The target is acyl carrier protein from Streptomyces.

Target sequence: MSAMYDRLVDLLVDRFEVDRSEIGPDTRFEDLDMDSLFLVELLLVIQSEFKVDIAEDAATPGDTITAVAELIARESAPAATATTAERA

Starting minibinder sequence: MSEARIHELMVRLYNLMIELIEEIGRYVHHHPSHHHRHHLEEIGRREREFLRTYRRYMGNPGLPVEEKQALLLEALHLYNRAKMEFREIRRQ

Co-folded model of the target and the binder:
């Protein structure tokens, strides 16, 4: 639904060579035959590429692509950082 | 992430890569096809790179944690890519 969803899908296709036709917003990582180790890699790449502070165990194979995209969006939202700084 | 967690994952990945290569060998033995060749070449490259990465990790215990994490990420990538390539073999 979001630009972050699109970035995550692009990452899965480009970096992880997942077939784009298999990816939908309700697709779970386990539907793509991906286990917790795939998610460790994915979340470490996301930390580095998107410059967000997400634990490597913040998602499970039962999570959907959309759920992880929403997690990334929450952790990268400039409003959380900018709003906190402005209130001080 | 902790050095202990990195080490746990590296050892687990080594065992999983060995198991994966053995599983692929059994599968292609029972499902021969010339269409597998490209995928098997990719898997072989991934395995060689994985073992090189693993040896670098195991042979350098004094590396900074950031470098150990980079080696883990490389190992994860190589294992996960080999596994995805096997998925493509099974689709043929």
């Amino acid at each position: 639904m979001s630009a972050m969803y699109d970035r995550l899908v692009d990452l899965l296709v480009d970096r992880f060579e997942v077939d784009r036709s298999e990816i939908g917003p309700d697709t779970r990582f386990e539907d793509l035959d991906m286990d917790s180790l795939f998610l460790v890699e994915l979340l470490l790449v996301i930390q580095s590429e998107f410059k967000v502070d997400i634990a490597e165990d913040a998602a499970t194979p039962g999570d959907t692509i959309t759920a992880v995209a929403e997690l990334i969006a929450r952790e990268s939202a400039p409003a959380a950082t900018a709003t906190t700084a402005e209130r001080a | 992430m902790s050095e202990a967690r990195i080490h746990e994952l590296m050892v687990r990945l080594y065992n999983l890569m060995i198991e994966l290569i053995e599983e692929i060998g059994r599968y292609v033995h029972h499902h021969p096809s010339h269409h597998h060749r490209h995928h098997l070449e990719e898997i072989g490259r991934r395995e060689r790179e994985f073992l090189r990465t693993y040896r670098r990790y195991m042979g350098n215990p004094g590396l900074p944690v950031e470098e150990k994490q980079a080696l883990l990420l490389e190992a994860l990538h190589l294992y996960n890519r080999a596994k995805m390539e096997f998925r493509e073999i099974r689709r043929q």

Every structure and every effect on binding described here is computed rather than measured.

The first mutant is M1D. The binder's Met1 sits in a loop and rests against the target's Leu44 and Glu56. With M1D in place, the binder is predicted to underperform the starting design, which remains the running best. Asp1 finds no lasting partner, and the binder's Arg12 and Leu73 lose their contacts with target Leu37 and Glu41, respectively. A short acidic side chain probably suits neither a greasy leucine nor a like-charged glutamate.

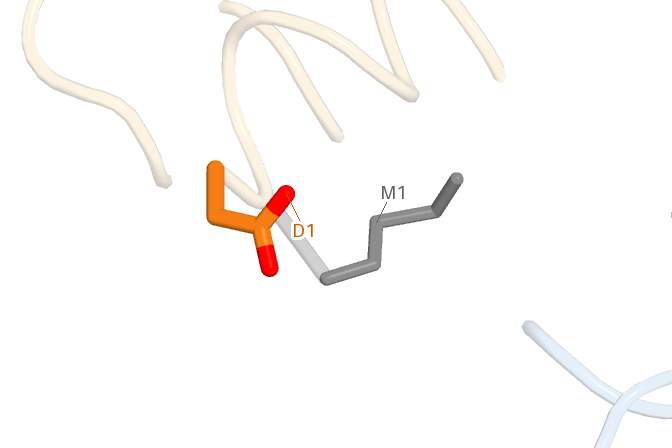
M1D, with the old binder laid onto the new pose, the old side chain gray and the new one orange; target residues, blue in close-ups, are too distant to be drawn. Each close-up shows one of several predicted models, with close polar atoms joined by dashes; the text follows the consensus of the predictions, so the two can differ.

L76G changes a leucine in the binder's third helix that lies against target Leu37, Val40 and Glu41. Edited this way, the binder is expected to bind far less strongly. No reliable bound arrangement emerges. Glycine likely leaves a hole in the interface, and its flexibility may also weaken the helix.

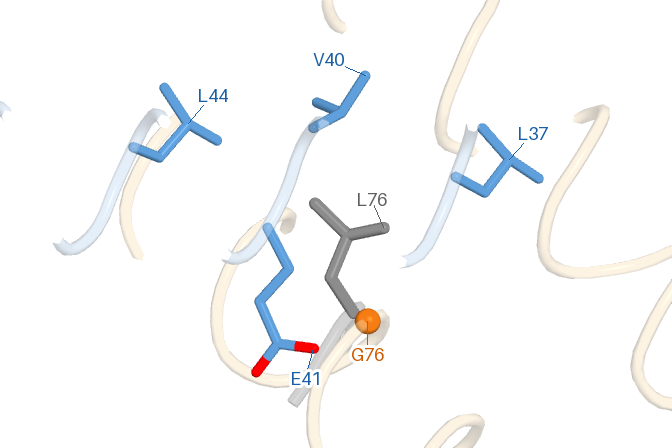
L76G, with target Leu37, Val40, Glu41 and Leu44.

Consider L76V at the same position, which tends to leave predicted binding alone. Val76 keeps only the contact with target Glu41, and the binder's Arg12 and Arg91 lose their partners. Meanwhile, binder Gln69 and Leu72 settle against target Leu44, and Gln69 hydrogen-bonds to target Gln47. These gains may offset the smaller side chain. The running best keeps Leu76.

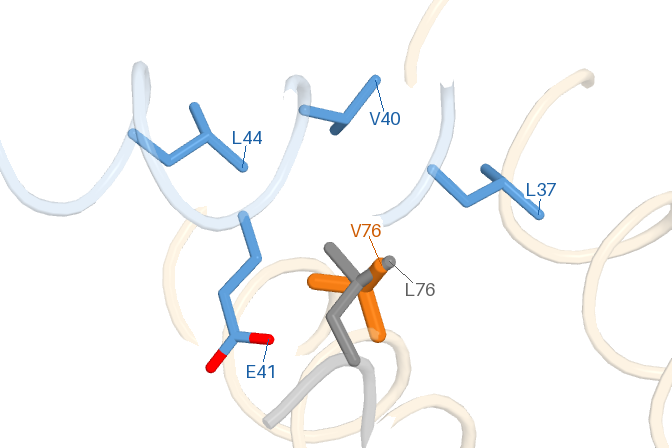
L76V beside target Leu37, Val40, Glu41 and Leu44.

R12Y+N80K alters two binder helices. Arg12, in the first, leans on target Leu37, while Asn80, in the third, meets target Phe38 and hydrogen-bonds to Glu41. Relative to the running best, the pair makes for a far poorer predicted binder. The complex is too uncertain for its contacts to be read. Lysine may fit badly in asparagine's compact site, but the effects of the two mutations cannot be separated.

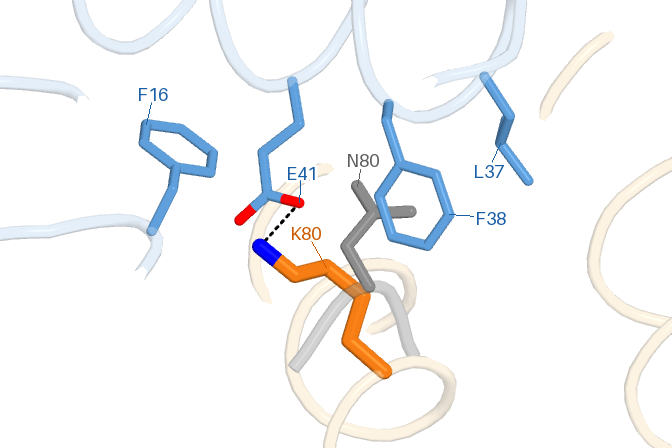
N80K, with target Phe16, Leu37, Phe38 and Glu41.

K83L replaces a lysine in the binder's third helix that forms a salt bridge with target Asp35. In this mutant, interaction with the target is predicted to be favoured, and it becomes the running best. Leu83 only grazes target Asp35 and Phe38. However, binder Met84 now rests on Phe38 and binder Arg87 hydrogen-bonds to the backbone of target Asp33, although Arg91 loses its bridge to target Glu22. The benefit may come from this rearrangement more than from leucine's own contacts.

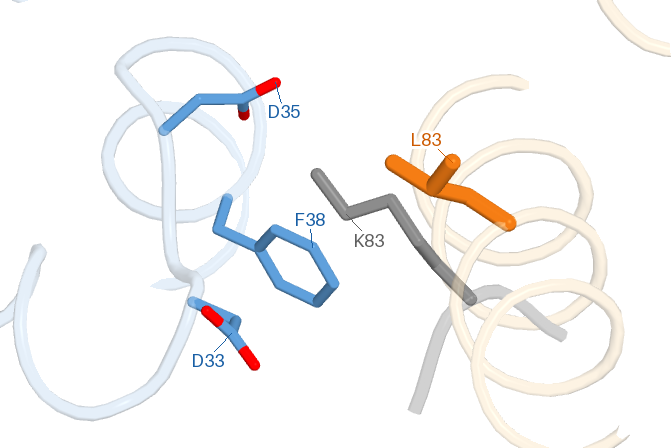
K83L near target Asp33, Asp35 and Phe38.

Next is R5Y+R12Y+L83N+M84V. In the binder's first helix, Arg5 forms a salt bridge with target Glu56 and Arg12 brushes target Leu37. In the third, Leu83 skims target Asp35 and Phe38, and Met84 lies on Phe38. With these mutations in place, the modelled binder underperforms the running best. Tyr5, Tyr12 and Val84 sit against target Glu56, Leu37 and Phe38, respectively, while Asn83 has no steady partner. The lost salt bridge is one plausible cost among several changes.

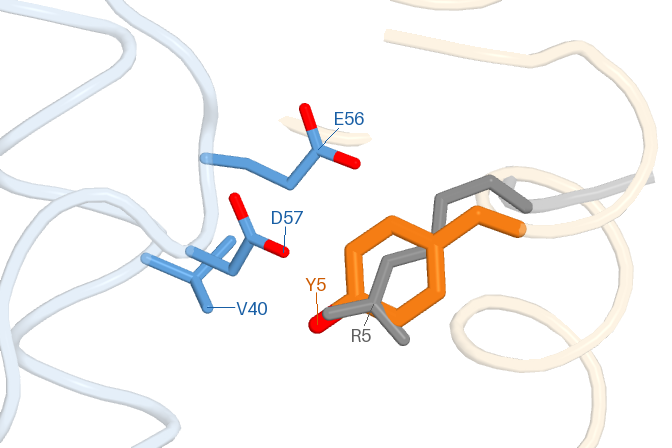
R5Y, with target Val40, Glu56 and Asp57.

L13I+R87K changes the binder's Leu13, which reaches from the first helix to target Leu37, and Arg87, which bonds from the third to the backbone of target Asp33. So edited, the binder is expected to bind more strongly, and both mutations join K83L in the running best. Ile13 makes only slight contact with Leu37, but Lys87 lies against Asp33 and forms a salt bridge with it. Binder His77 also gains packing against target Glu41. The new charge pair may help, though neither mutation is tested alone.

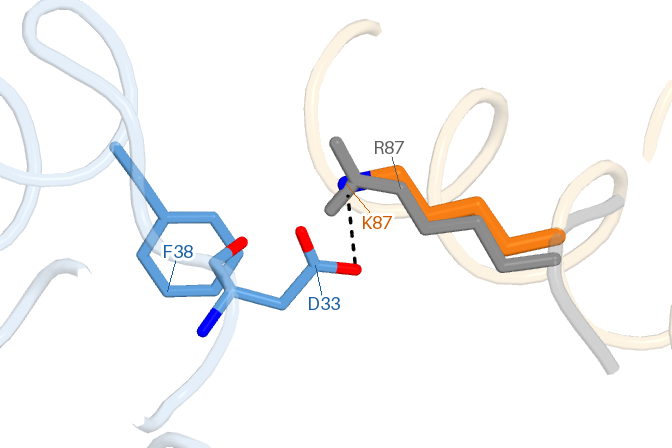
R87K beside target Asp33 and Phe38.

Consider L83K+K87R, which restores the starting residues where binder Leu83 grazes target Asp35 and binder Lys87 pairs with target Asp33. It tends to worsen predicted binding and is not kept. Lys83 regains its bridge to Asp35 and touches target Phe38, while Arg87 stays against Asp33 but trades the salt bridge for a backbone hydrogen bond. In this setting, the bridge to Asp33 may be the more valuable one.

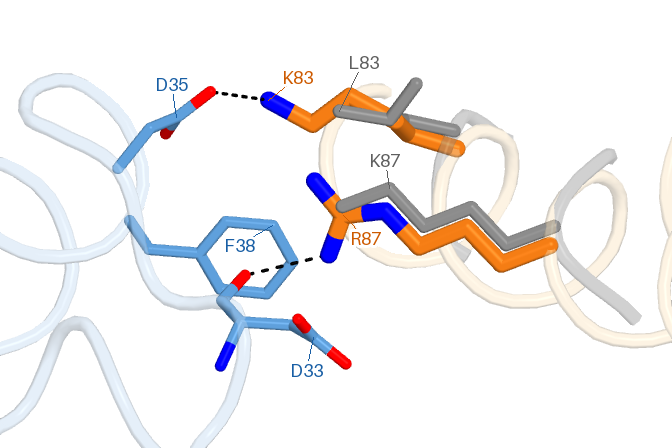
K87R and L83K, with target Asp33, Asp35 and Phe38.

I13T+K87R again replaces the binder lysine paired with target Asp33, this time along with Ile13, which just reaches target Leu37. Relative to the running best, the result is a poorer binder in the prediction. Thr13 settles on Leu37, and Arg87 touches Asp33 without a salt bridge. Binder Leu9, Leu16 and Tyr79 gain contacts with target Val40, Leu37 and Asp35, respectively. Those additions do not explain a decline, but the missing charge pair might.

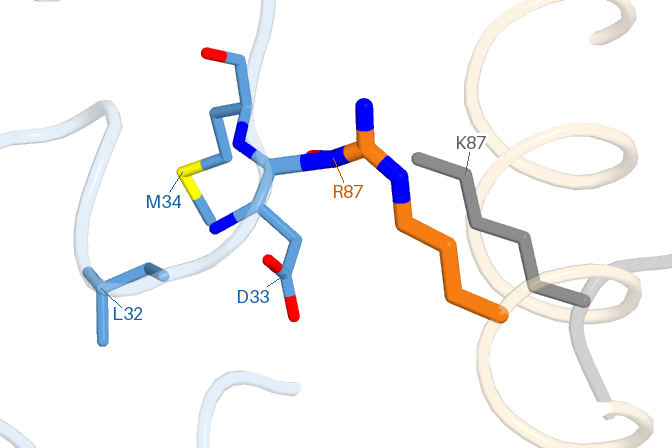
K87R near target Leu32, Asp33 and Met34.

I13T+R81L+L83K+K87R combines the previous two mutants with a change to Arg81, which forms a salt bridge from the binder's third helix to target Glu17. As before, binder Ile13 and Leu83 lightly touch target Leu37 and Asp35, and Lys87 pairs with target Asp33. Under this combination, interaction is predicted to be favoured, giving a new running best.

Leu81 only skims target Arg15, Thr13 rests on Leu37, and Lys83 bridges to Asp35. Arg87 now forms salt bridges with target Glu22 and Asp33, lies against Leu32 and Asp33, and hydrogen-bonds to the Leu32 backbone. Binder Leu9, Leu16 and His77 add contacts with target Val40, Leu37 and Arg15, respectively. Releasing Glu17 may let the helix seat differently, but R81L is never tried alone, so the credit belongs to the combination.

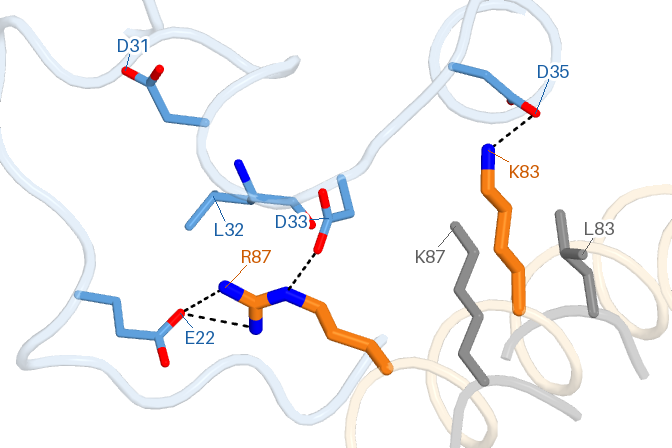
K87R and L83K, with target Glu22, Asp31, Leu32, Asp33 and Asp35.

Q69W+L76M alters the binder's third helix, where Gln69 brushes target Leu44 and Leu76 covers target Leu37, Val40 and Glu41. With both in place, the binder is predicted to underperform the running best by a wide margin. Met76 keeps leucine's partners, and Trp69 only grazes target Leu44 and Ser48. Binder Leu81 and Arg87 gain contacts, but Met1 leaves target Glu56, Leu73 leaves target Glu41, and Asn80 loses its hydrogen bond to the target's Leu37 backbone. Either new side chain could be nudging the helix out of position.

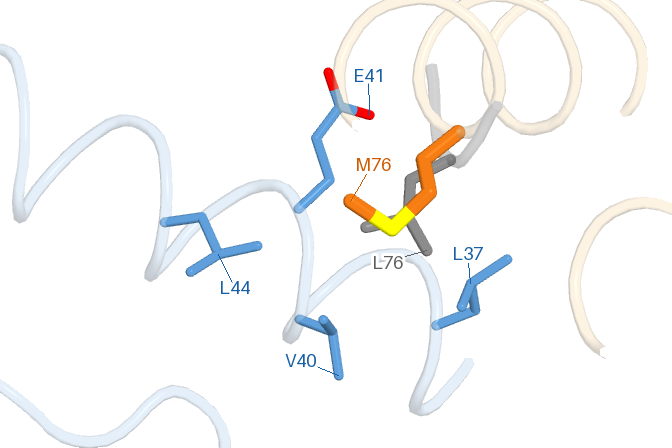
L76M among target Leu37, Val40, Glu41 and Leu44.

N80R replaces the binder asparagine that touches target Phe38 and hydrogen-bonds to both Glu41 and the Leu37 backbone. With this single edit, the binder is expected to bind far less strongly. Arg80 lies against target Phe16, Phe38 and Glu41 and forms a salt bridge with Glu41. Yet the backbone bond disappears, binder Thr13 leaves Leu37, and binder His77 leaves target Arg15 and Phe16. The site probably needs a short polar residue, which also fits the earlier mutant containing N80K.

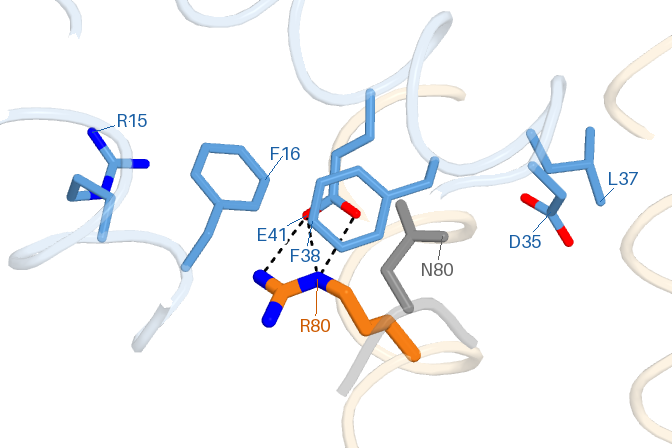
N80R, with target Arg15, Phe16, Asp35, Leu37, Phe38 and Glu41.

Consider T13W, at the binder threonine resting on target Leu37. It tends to worsen computed binding sharply. Trp13 reaches both Leu37 and Val40 on the target, but binder Asn80 loses its bond to the Leu37 backbone and Arg87 no longer lies against target Leu32. Leucine, isoleucine and threonine have each served here in a running best, so the much larger ring may be propping the interface open.

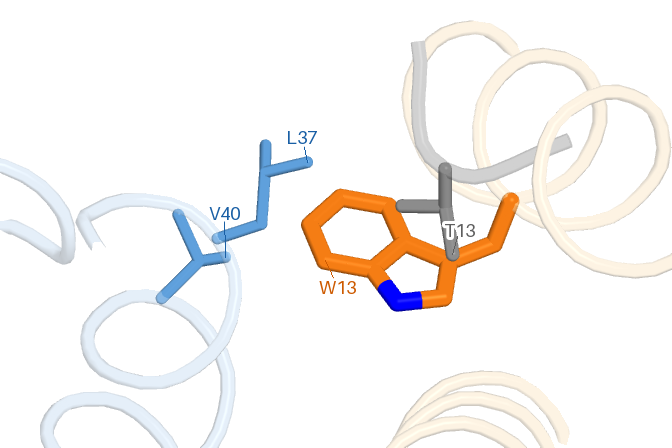
T13W beside target Leu37 and Val40.

In R5Y+T13E+L73V+R87H, the outgoing binder residues are Arg5, paired with target Glu56; Thr13, on target Leu37; Leu73, on target Glu41 and Leu44; and Arg87, holding target Glu22, Leu32 and Asp33. In this mutant, the modelled interaction is strongly disfavoured. Tyr5, Glu13 and His87 make only glancing contacts, and Val73 retains just Leu44. Binder Met84 gains target Phe16, but Leu9, Leu16 and Leu76 lose contacts around target Leu37 and Val40. Lost salt bridges and thinner hydrophobic packing probably both contribute.

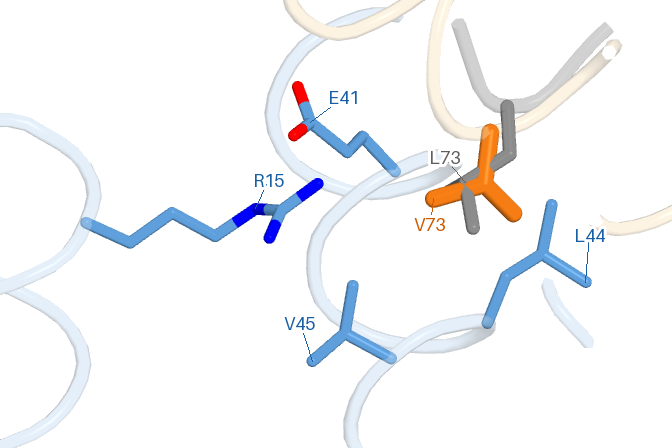
L73V, with target Arg15, Glu41, Leu44 and Val45.

R5V+L73F+M84E+R87E changes the same Arg5, Leu73 and Arg87, along with binder Met84, which now rests on target Met34. Relative to the running best, this makes a much poorer predicted binder. No dependable placement on the target is found. Charge repulsion is a reasonable suspect, since the new glutamates would sit near target Glu22, Asp31 and Asp33, though the other mutations may matter too.

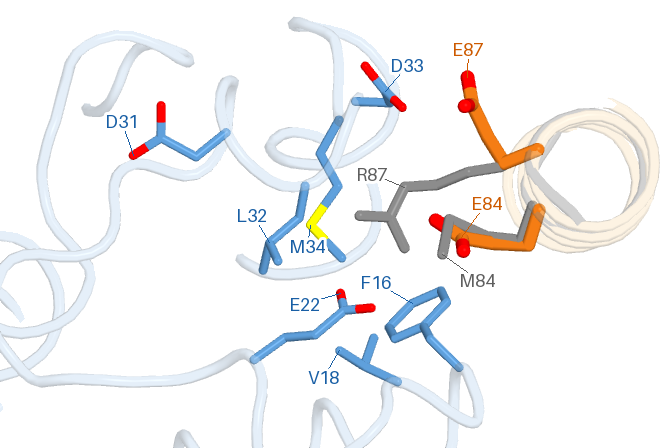
R87E and M84E, with the mutant laid onto the earlier design's pose, near target Phe16, Val18, Glu22, Asp31, Leu32, Asp33 and Met34.

R5K+K83Y changes the binder's Arg5 and Lys83, which form salt bridges with target Glu56 and Asp35, respectively. With the pair in place, the binder is predicted to fall far short of the running best. Lys5 hardly reaches Glu56, and Tyr83 lies against target Asp33. Binder Tyr79 and Arg87 lose their hydrogen bonds to target Asp35 and Leu32, and His77 leaves target Phe16. Losing the bridges likely hurts, and lysine shows that keeping a charge need not preserve a contact.

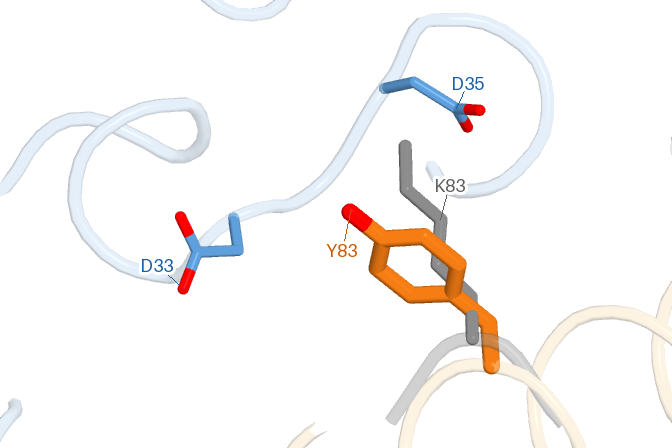
K83Y beside target Asp33 and Asp35.

R12E+L16A+R56E+E85Q spans all three binder helices. Arg12 brushes target Leu37 and Leu16 rests on it, while binder Arg56 and Glu85 have no lasting target contact. Edited this way, the binder is expected to bind about as strongly, and the running best stands. Glu12 now lies against Leu37, Ala16 only grazes it, and binder Thr13 loses it. The backbone of binder His77 gains a hydrogen bond to target Glu41, and positions 56 and 85 stay out of contact. These sites may be tolerant, or their effects may cancel.

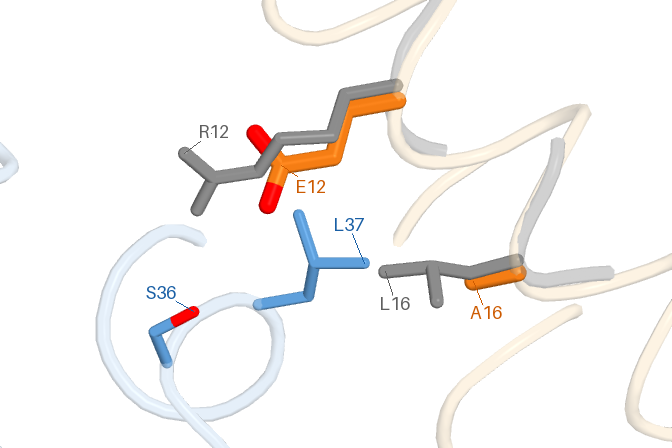
R12E and L16A, with target Ser36 and Leu37.

The best design overall is the I13T+R81L+L83K+K87R mutant. Because positions 83 and 87 return to their original residues, it differs from the start only by L13T+R81L. It is predicted to bind far better than the start, with a confidently modelled interface.

Final sequence: MSEARIHELMVRTYNLMIELIEEIGRYVHHHPSHHHRHHLEEIGRREREFLRTYRRYMGNPGLPVEEKQALLLEALHLYNLAKMEFREIRRQ

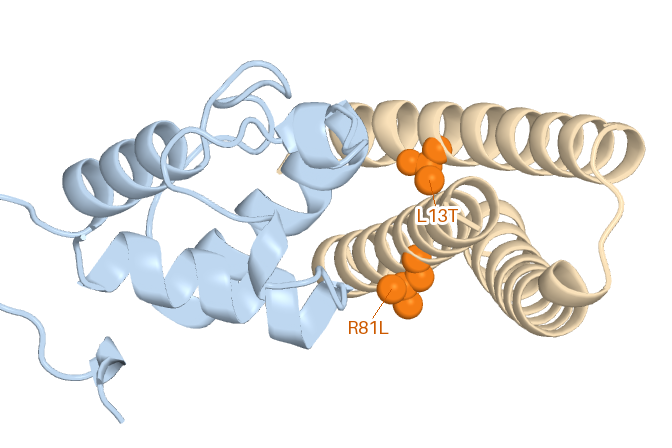
The whole final complex, with the target pale blue, the binder pale orange and the side chains changed by L13T+R81L as orange spheres.

The predictions favour a binder that covers the target's Leu37, Val40 and Leu44 with moderately sized, mostly hydrophobic side chains. Binder Leu73 and Leu76 do this from the third helix, supported by Met1, Leu9, Thr13 and Leu16. Position 76 tolerates valine but not glycine, and position 13 should avoid the bulk of tryptophan. Beside this patch, binder His77 and Asn80 hydrogen-bond to target Glu41, and position 80 does best short and polar, even when arginine offers a salt bridge.

Around that core, the predictions favour positive charges facing the target's acids: binder Arg5 at Glu56, Lys83 at Asp35, Arg87 at Glu22 and Asp33, and Arg91 at Glu22. Mutants that strip several of these bridges, or bring in acids at 84 and 87, fare badly. Still, not every bridge is worth keeping. The best design has leucine at 81, and the preferred residues at 83 and 87 appear to depend on their neighbours, so these positions are best chosen together.